Scientist: What is the target, and where does the binder sit on it?

Colleague: It is a Nocardia protein of the HicB family, from a toxin-antitoxin system, and the sequence may cover just one domain. The site spans strands, helices and nearby loops, and a 69-residue minibinder lies against it, mainly through its second and third helices. All structures and binding changes here are predictions, not measurements.

Scientist: The target sequence is: MSKPIAYEVHANRVGRWWEITIPDVYGDDPCGQARHLTDVGYEARTIIAAKLDVPLSQVETTLIVDDFGDAHDVQPRTERIAVLRAEVDRLSNELKAEQVALVKELRRENVPDVDVATLLGVARQRIGQLAE

The starting binder is: DLEDRLREFFAVSREVAKRNKRIKFYRHSLAIHLDASAKTDDEAIRRRLESEMREYLDFAAEILAEEAQ

A model of the two together, with the target as the first chain:
């Protein structure tokens, strides 16, 4: 079974438009445009599918945002942001797990919630939420 | 209507495209959309391509009006 064909689709900012380039199908000249990035993929798939005479469902695209104006390294910076966001989410989950465990241990030792909150650096009301 | 608008656009824009990159783009992209529209058997895709061609023609008309000044 052959792999789906995924085409690189470049979006370049021109005025208030994203110009679309699909090098492997339409060469280096812009071949379409969209107002928003969420529309670039479907526009590209439409003209690719029609040119290659294949169903739309067989066309996959990978969006690459080109630098424009004074904006540089846009694609790698967005990729880096996504990595950082995932790490923040992971650390947030770890912190919550540590807080929950300690709240439960301190309550078993009859530490008042006001003192538990001081140790965790959180509001007293948060202690009840963490113990649920 | 769309066929007439496209024919008129390609005729009036031919010389402007030599000096205006946005008009050159619209000529290229509209040709791609027109060819795609003629080839596809999918009515939903054809209707989308036709809708986009109408939008492109509207935007190109704005630029042509500016060039006529």
């Amino acid at each position: 079974m052959s792999k789906p064909i995924a085409y690189e689709v470049h979006a370049n900012r021109v005025g208030r438009w994203w110009e679309i380039t699909i090098p492997d199908v339409y060469g280096d000249d812009p071949c379409g445009q969209a107002r928003h990035l969420t529309d670039v993929g479907y526009e590209a798939r439409t003209i690719i599918a029609a040119k290659l005479d294949v169903p739309l469902s067989q066309v996959e695209t990978t969006l690459i945002v080109d630098d424009f104006g004074d904006a540089h390294d846009v694609q790698p910076r967005t990729e880096r942001i996504a990595v950082l966001r995932a790490e923040v989410d992971r650390l947030s989950n770890e912190l919550k797990a540590e807080q929950v465990a300690l709240v439960k241990e301190l309550r078993r030792e009859n530490v008042p919630d006001v003192d538990v909150a001081t140790l965790l650096g959180v509001a007293r009301q948060r202690i009840g939420q963490l113990a649920e | 209507d769309l066929e007439d608008r496209l024919r008129e656009f390609f005729a009036v824009s031919r010389e402007v495209a030599k000096r205006n990159k946005r008009i050159k783009f619209y000529r290229h992209s509209l040709a791609i959309h027109l060819d795609a529209s003629a080839k596809t058997d999918d009515e939903a895709i054809r209707r989308r391509l036709e809708s986009e061609m109408r939008e492109y023609l509207d935007f190109a008309a704005e630029i042509l009006a500016e060039e006529a000044q």

Each trial is compared with the incumbent, the best design so far. What does the binder substitution Y26D do?

Colleague: Binder Y26, in helix 2, rests against target Q33 and hydrogen-bonds to it. With aspartate, predicted binding is much weaker. The variant has no reliable bound arrangement, but a short, charged side chain probably cannot cover Q33 as the ring does.

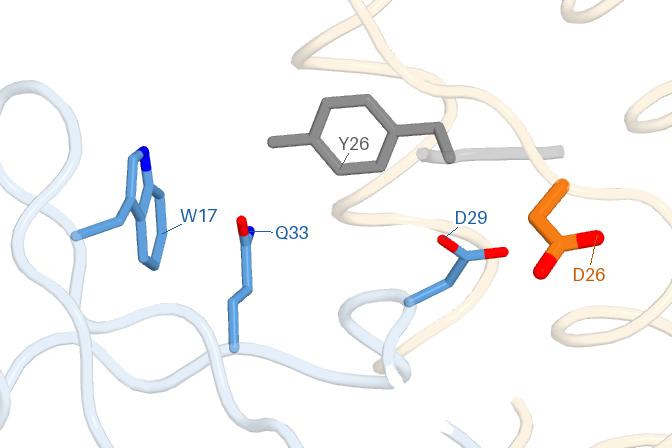
Y26D is laid onto the incumbent's pose near target W17, D29 and Q33, with the old side chain gray, the new one orange and target residues blue. Throughout, dashed lines are the polar contacts of just the one model drawn; only those that persist from model to model count as bonds in the text.

Scientist: What about R48L, in helix 3?

Colleague: Binder R48 lies against target Y42. The modelled interaction gets much weaker, and the binder cannot be placed with confidence. Leucine may lack the reach to meet that ring, and it gives up a positive charge near acidic target E43.

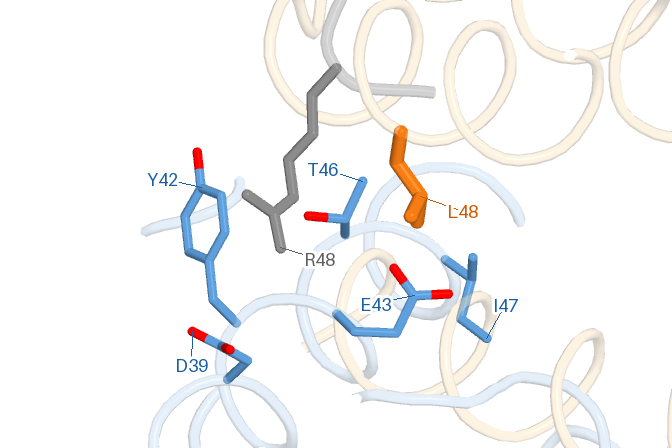
R48L is superimposed on the incumbent's pose, with target Y42, E43 and T46.

Scientist: And F59K, farther along that helix?

Colleague: Binder F59 makes an aromatic contact with target W17. The predicted effect is negative. The new contacts are uncertain, though a flexible, charged lysine is plausibly a poorer partner for tryptophan here than a flat, hydrophobic ring.

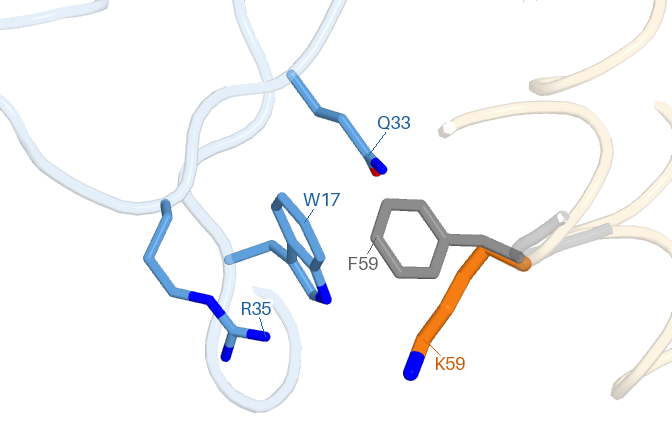
F59K is shown with target W17, Q33 and R35.

Scientist: How does S29R fare?

Colleague: Binder S29, in helix 2, hydrogen-bonds to the backbone of target C31. Predicted binding is far weaker with arginine, and no dependable pose emerges. Serine sits close to the target's main chain, so there is probably no room for such a long replacement.

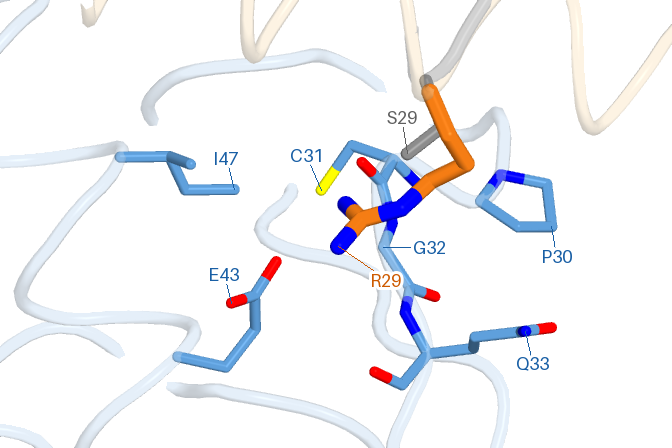
S29R is overlaid on the incumbent's pose beside target P30, C31, G32 and Q33.

Scientist: What happens with A36E?

Colleague: Binder A36, also in helix 2, only grazes target A50. The substitution has a large negative predicted effect and leaves the binding geometry unresolved. A likely reason is that glutamate forces bulk and charge against a mostly nonpolar stretch of target helix.

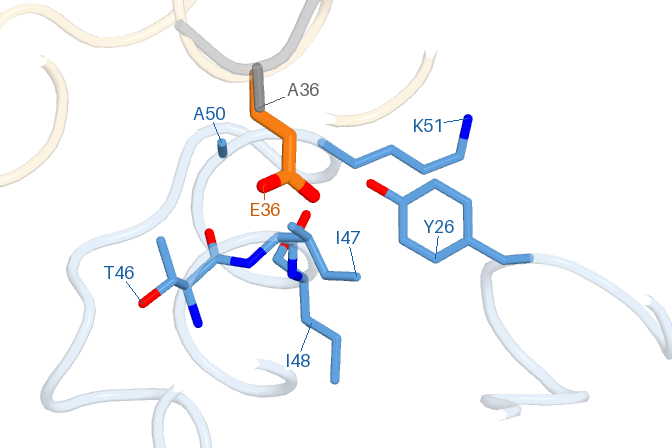
A36E is placed on the incumbent's pose near target I47, A50 and K51.

Scientist: And H28W?

Colleague: Binder H28, in helix 2, lightly brushes target D29, P30 and C31. With tryptophan, the modelled interaction gets far weaker. There is no trustworthy complex to explain why, although the larger ring may not fit beside that target loop.

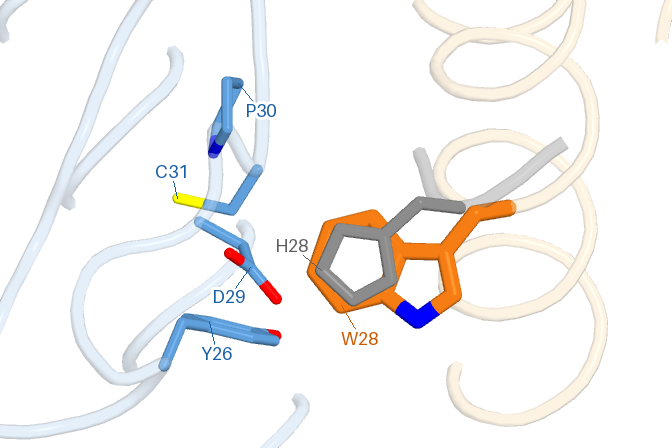
H28W appears with target Y26, D29, P30 and C31.

Scientist: Back at binder position 26, what does Y26T do?

Colleague: It replaces the tyrosine that contacts and hydrogen-bonds to target Q33. Predicted binding is weaker, so the start remains the incumbent. The pose is again uncertain. Threonine presumably loses the ring's reach, as aspartate does, but adds no charge, which could explain the smaller penalty.

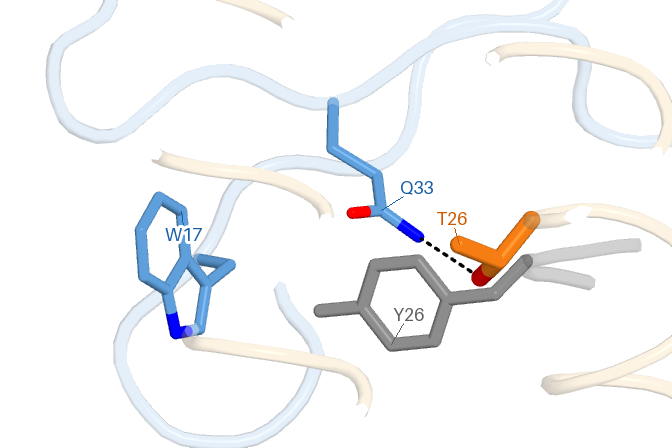
Y26T is drawn with target W17 and Q33.

Scientist: What about E52S?

Colleague: Binder E52, in helix 3, sits near target E43, which is also negatively charged. Predicted binding is much stronger, and this variant becomes the incumbent. S52 hydrogen-bonds to E43, while binder L49 gains contact with target I47 and binder Y56 with target G32. Relieving the repulsion probably lets the helix settle more closely against the target.

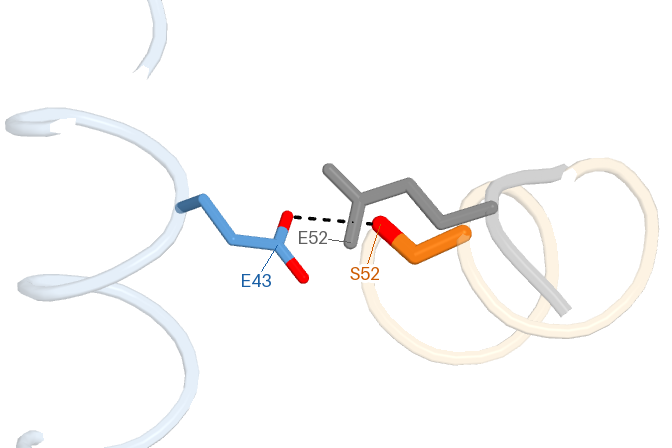
E52S is shown opposite target E43.

Scientist: With E52S carried forward, what does D41S do?

Colleague: Binder D41 lies in the loop between helices 2 and 3, near another aspartate, target D53. The modelled interaction gets stronger, so the incumbent now carries both E52S and D41S. S41 hydrogen-bonds to D53 through both backbone and side chain. Elsewhere, binder F25 comes against target E19, and binder H28 against target D29. Here too, a neutral polar residue seems to suit an acidic neighbour better than a second acid does.

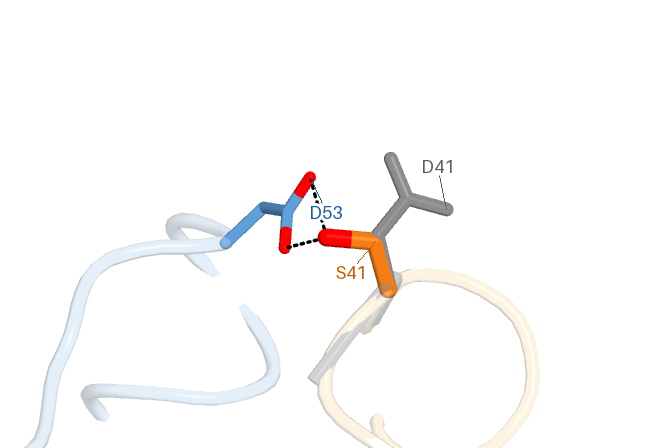
D41S is shown beside target D53.

Scientist: How does S29A compare with that incumbent?

Colleague: Binder S29 touches target C31 and bonds to its backbone. Predicted binding is about the same, and serine stays. Alanine keeps the contact without the hydrogen bond. Together with the arginine trial, this suggests that small size matters more here than the hydroxyl.

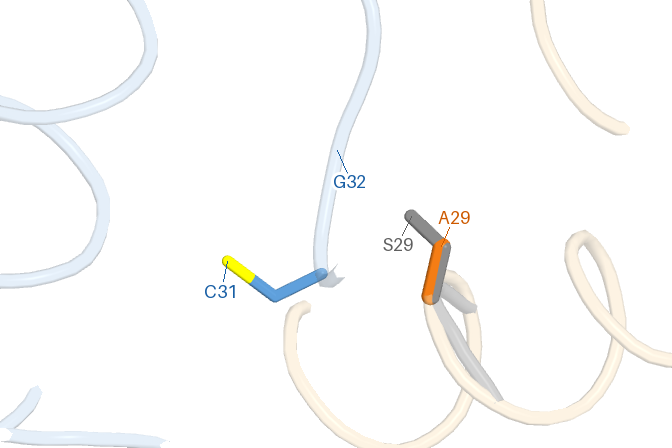
S29A appears with target C31 and G32.

Scientist: And K39R?

Colleague: Binder K39, in helix 2, rests against target K51, placing positive charges close together. The predicted effect is roughly neutral, and the substitution is not kept. Arginine preserves both the contact and the like-charge pairing, so the trial leaves open what removing the charge would do.

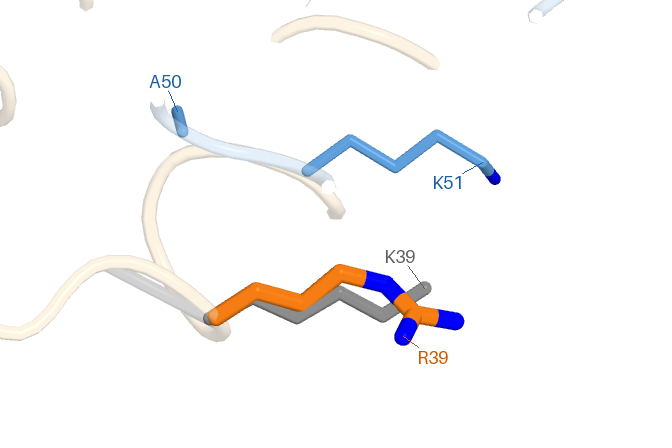
K39R is drawn with target A50 and K51.

Scientist: What comes of S37A?

Colleague: Binder S37, in helix 2, has no consistent contact with the target. The modelled interaction is essentially unchanged, and the incumbent stands. Alanine makes no lasting contact either. Binder H33 and Y56 lose their hydrogen bonds to target E43, which hints that those bonds are not decisive.

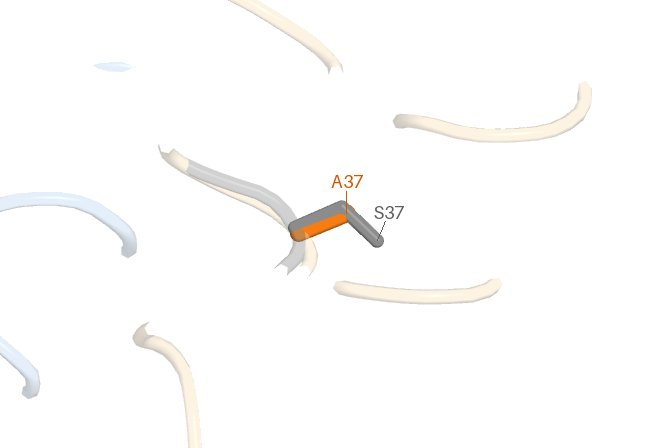
S37A is shown with no target residue close enough to draw.

Scientist: What about D42E, in the binder's loop?

Colleague: Binder D42 just skims target D53. Predicted binding hardly changes, so aspartate is retained. Glutamate reaches target V54 and P55 as well as D53, but only glancingly. With the same charge and such light contact, the extra length apparently adds little.

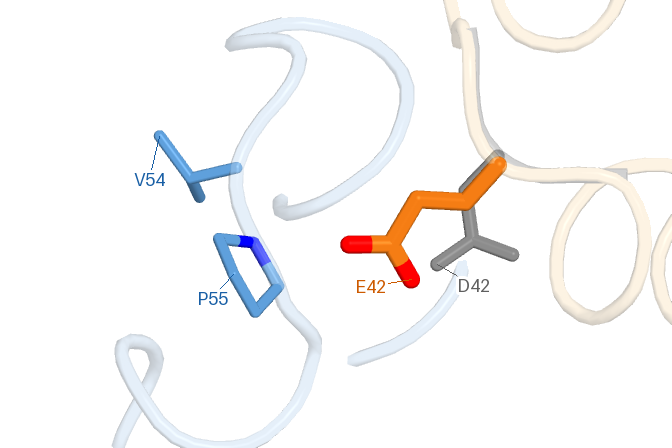
D42E appears near target V54 and P55.

Scientist: What does Y26K do?

Colleague: In this incumbent, binder Y26 still lies against target Q33 and hydrogen-bonds to it. The predicted effect is strongly negative, and tyrosine stays. Lysine keeps both kinds of contact with Q33 and also touches target W17, but its neighbours shift. Binder R22 loses its salt bridge to target E19 and its bond to Q33, and binder F25 trades target E19 for D29. Binder S29 gains a bond to the backbone of target G32, while binder E55 comes near the like-charged target E43. All the replacements at position 26 fit the idea that the uncharged ring helps seat this part of the binder.

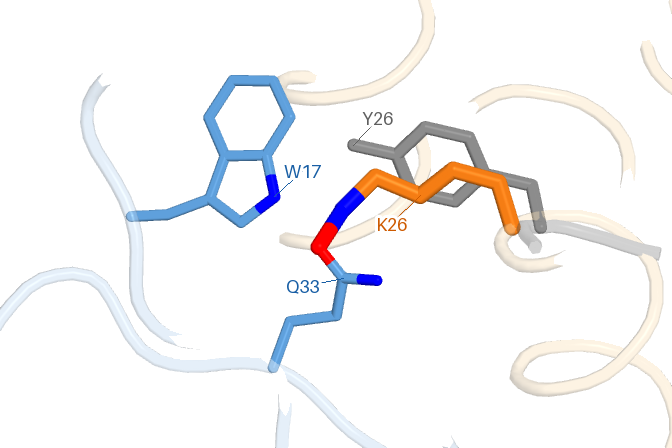
Y26K is shown with target W17 and Q33.

Scientist: And S52Y?

Colleague: Binder S52 hydrogen-bonds to target E43. Predicted binding stays about level, so serine remains. Tyrosine leans against E43 without that bond. Since a small and a large neutral residue do similarly well, the gain from E52S probably comes mostly from removing the negative charge.

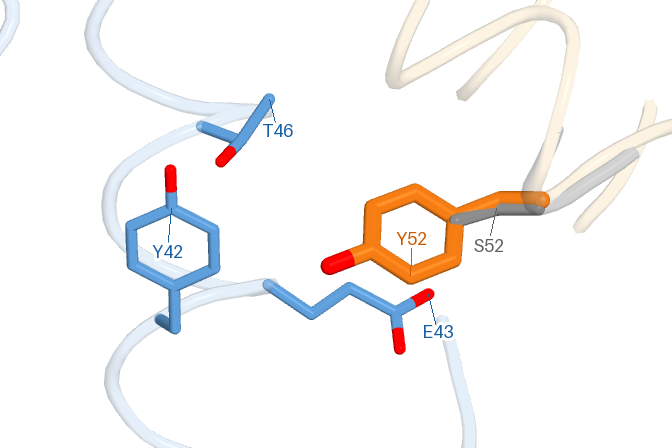
S52Y is drawn with target Y42, E43 and T46.

Scientist: What happens with Y56A?

Colleague: Binder Y56, in helix 3, covers target G32 and Q33, and hydrogen-bonds to the Q33 backbone and to target E43. The modelled interaction gets much weaker, and the substitution is dropped. Alanine retains only contact with Q33. Binder R22 and Y26 lose their bonds to Q33, and binder H28 leaves target D29. New contacts form, from binder R22 to target V14, binder S29 to target Q33, and binder E62 to target R16 as a salt bridge, but they evidently do not compensate. The tyrosine likely anchors the binder across the target's strand and helix.

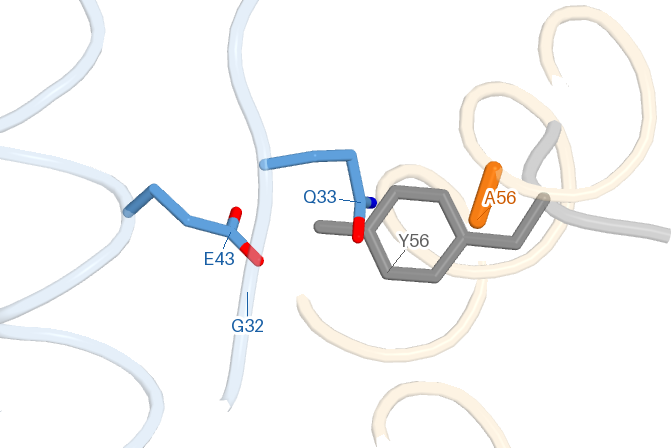
Y56A appears with target G32, Q33 and E43.

Scientist: Which design ranks best overall?

Colleague: The one carrying E52S and D41S, with a confidently modelled interface and much stronger predicted binding than the start. Its sequence is: DLEDRLREFFAVSREVAKRNKRIKFYRHSLAIHLDASAKTSDEAIRRRLESSMREYLDFAAEILAEEAQ

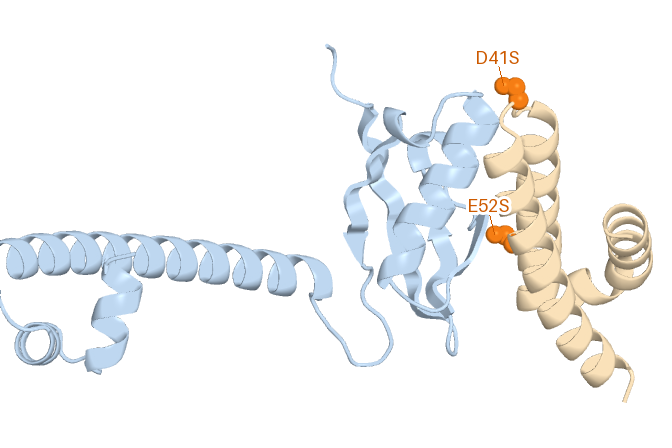
The whole final complex shows the target in pale blue and the binder in pale orange, with the side chains from D41S and E52S as orange spheres.

Scientist: So what does this target want from a binder?

Colleague: The predictions favor aromatic side chains over the target's strands: binder Y26 and Y56 around target Q33, and binder F59 against target W17. They favor arginine over leucine at binder position 48, which in the final design touches target Y42 and T46 and forms a salt bridge with E43. Binder R22, F25, I32, H33, T40, I45 and L49 also line the interface, though no trial substitutes them.

At binder positions 52 and 41, facing target E43 and D53, the predictions favor neutral residues over acids. Serine suits both, and tyrosine serves about equally at 52. Binder position 29 appears to need something small, such as serine or alanine. The changes to avoid are stripping away the aromatic contacts and crowding helix 2 with tryptophan at 28, arginine at 29 or glutamate at 36.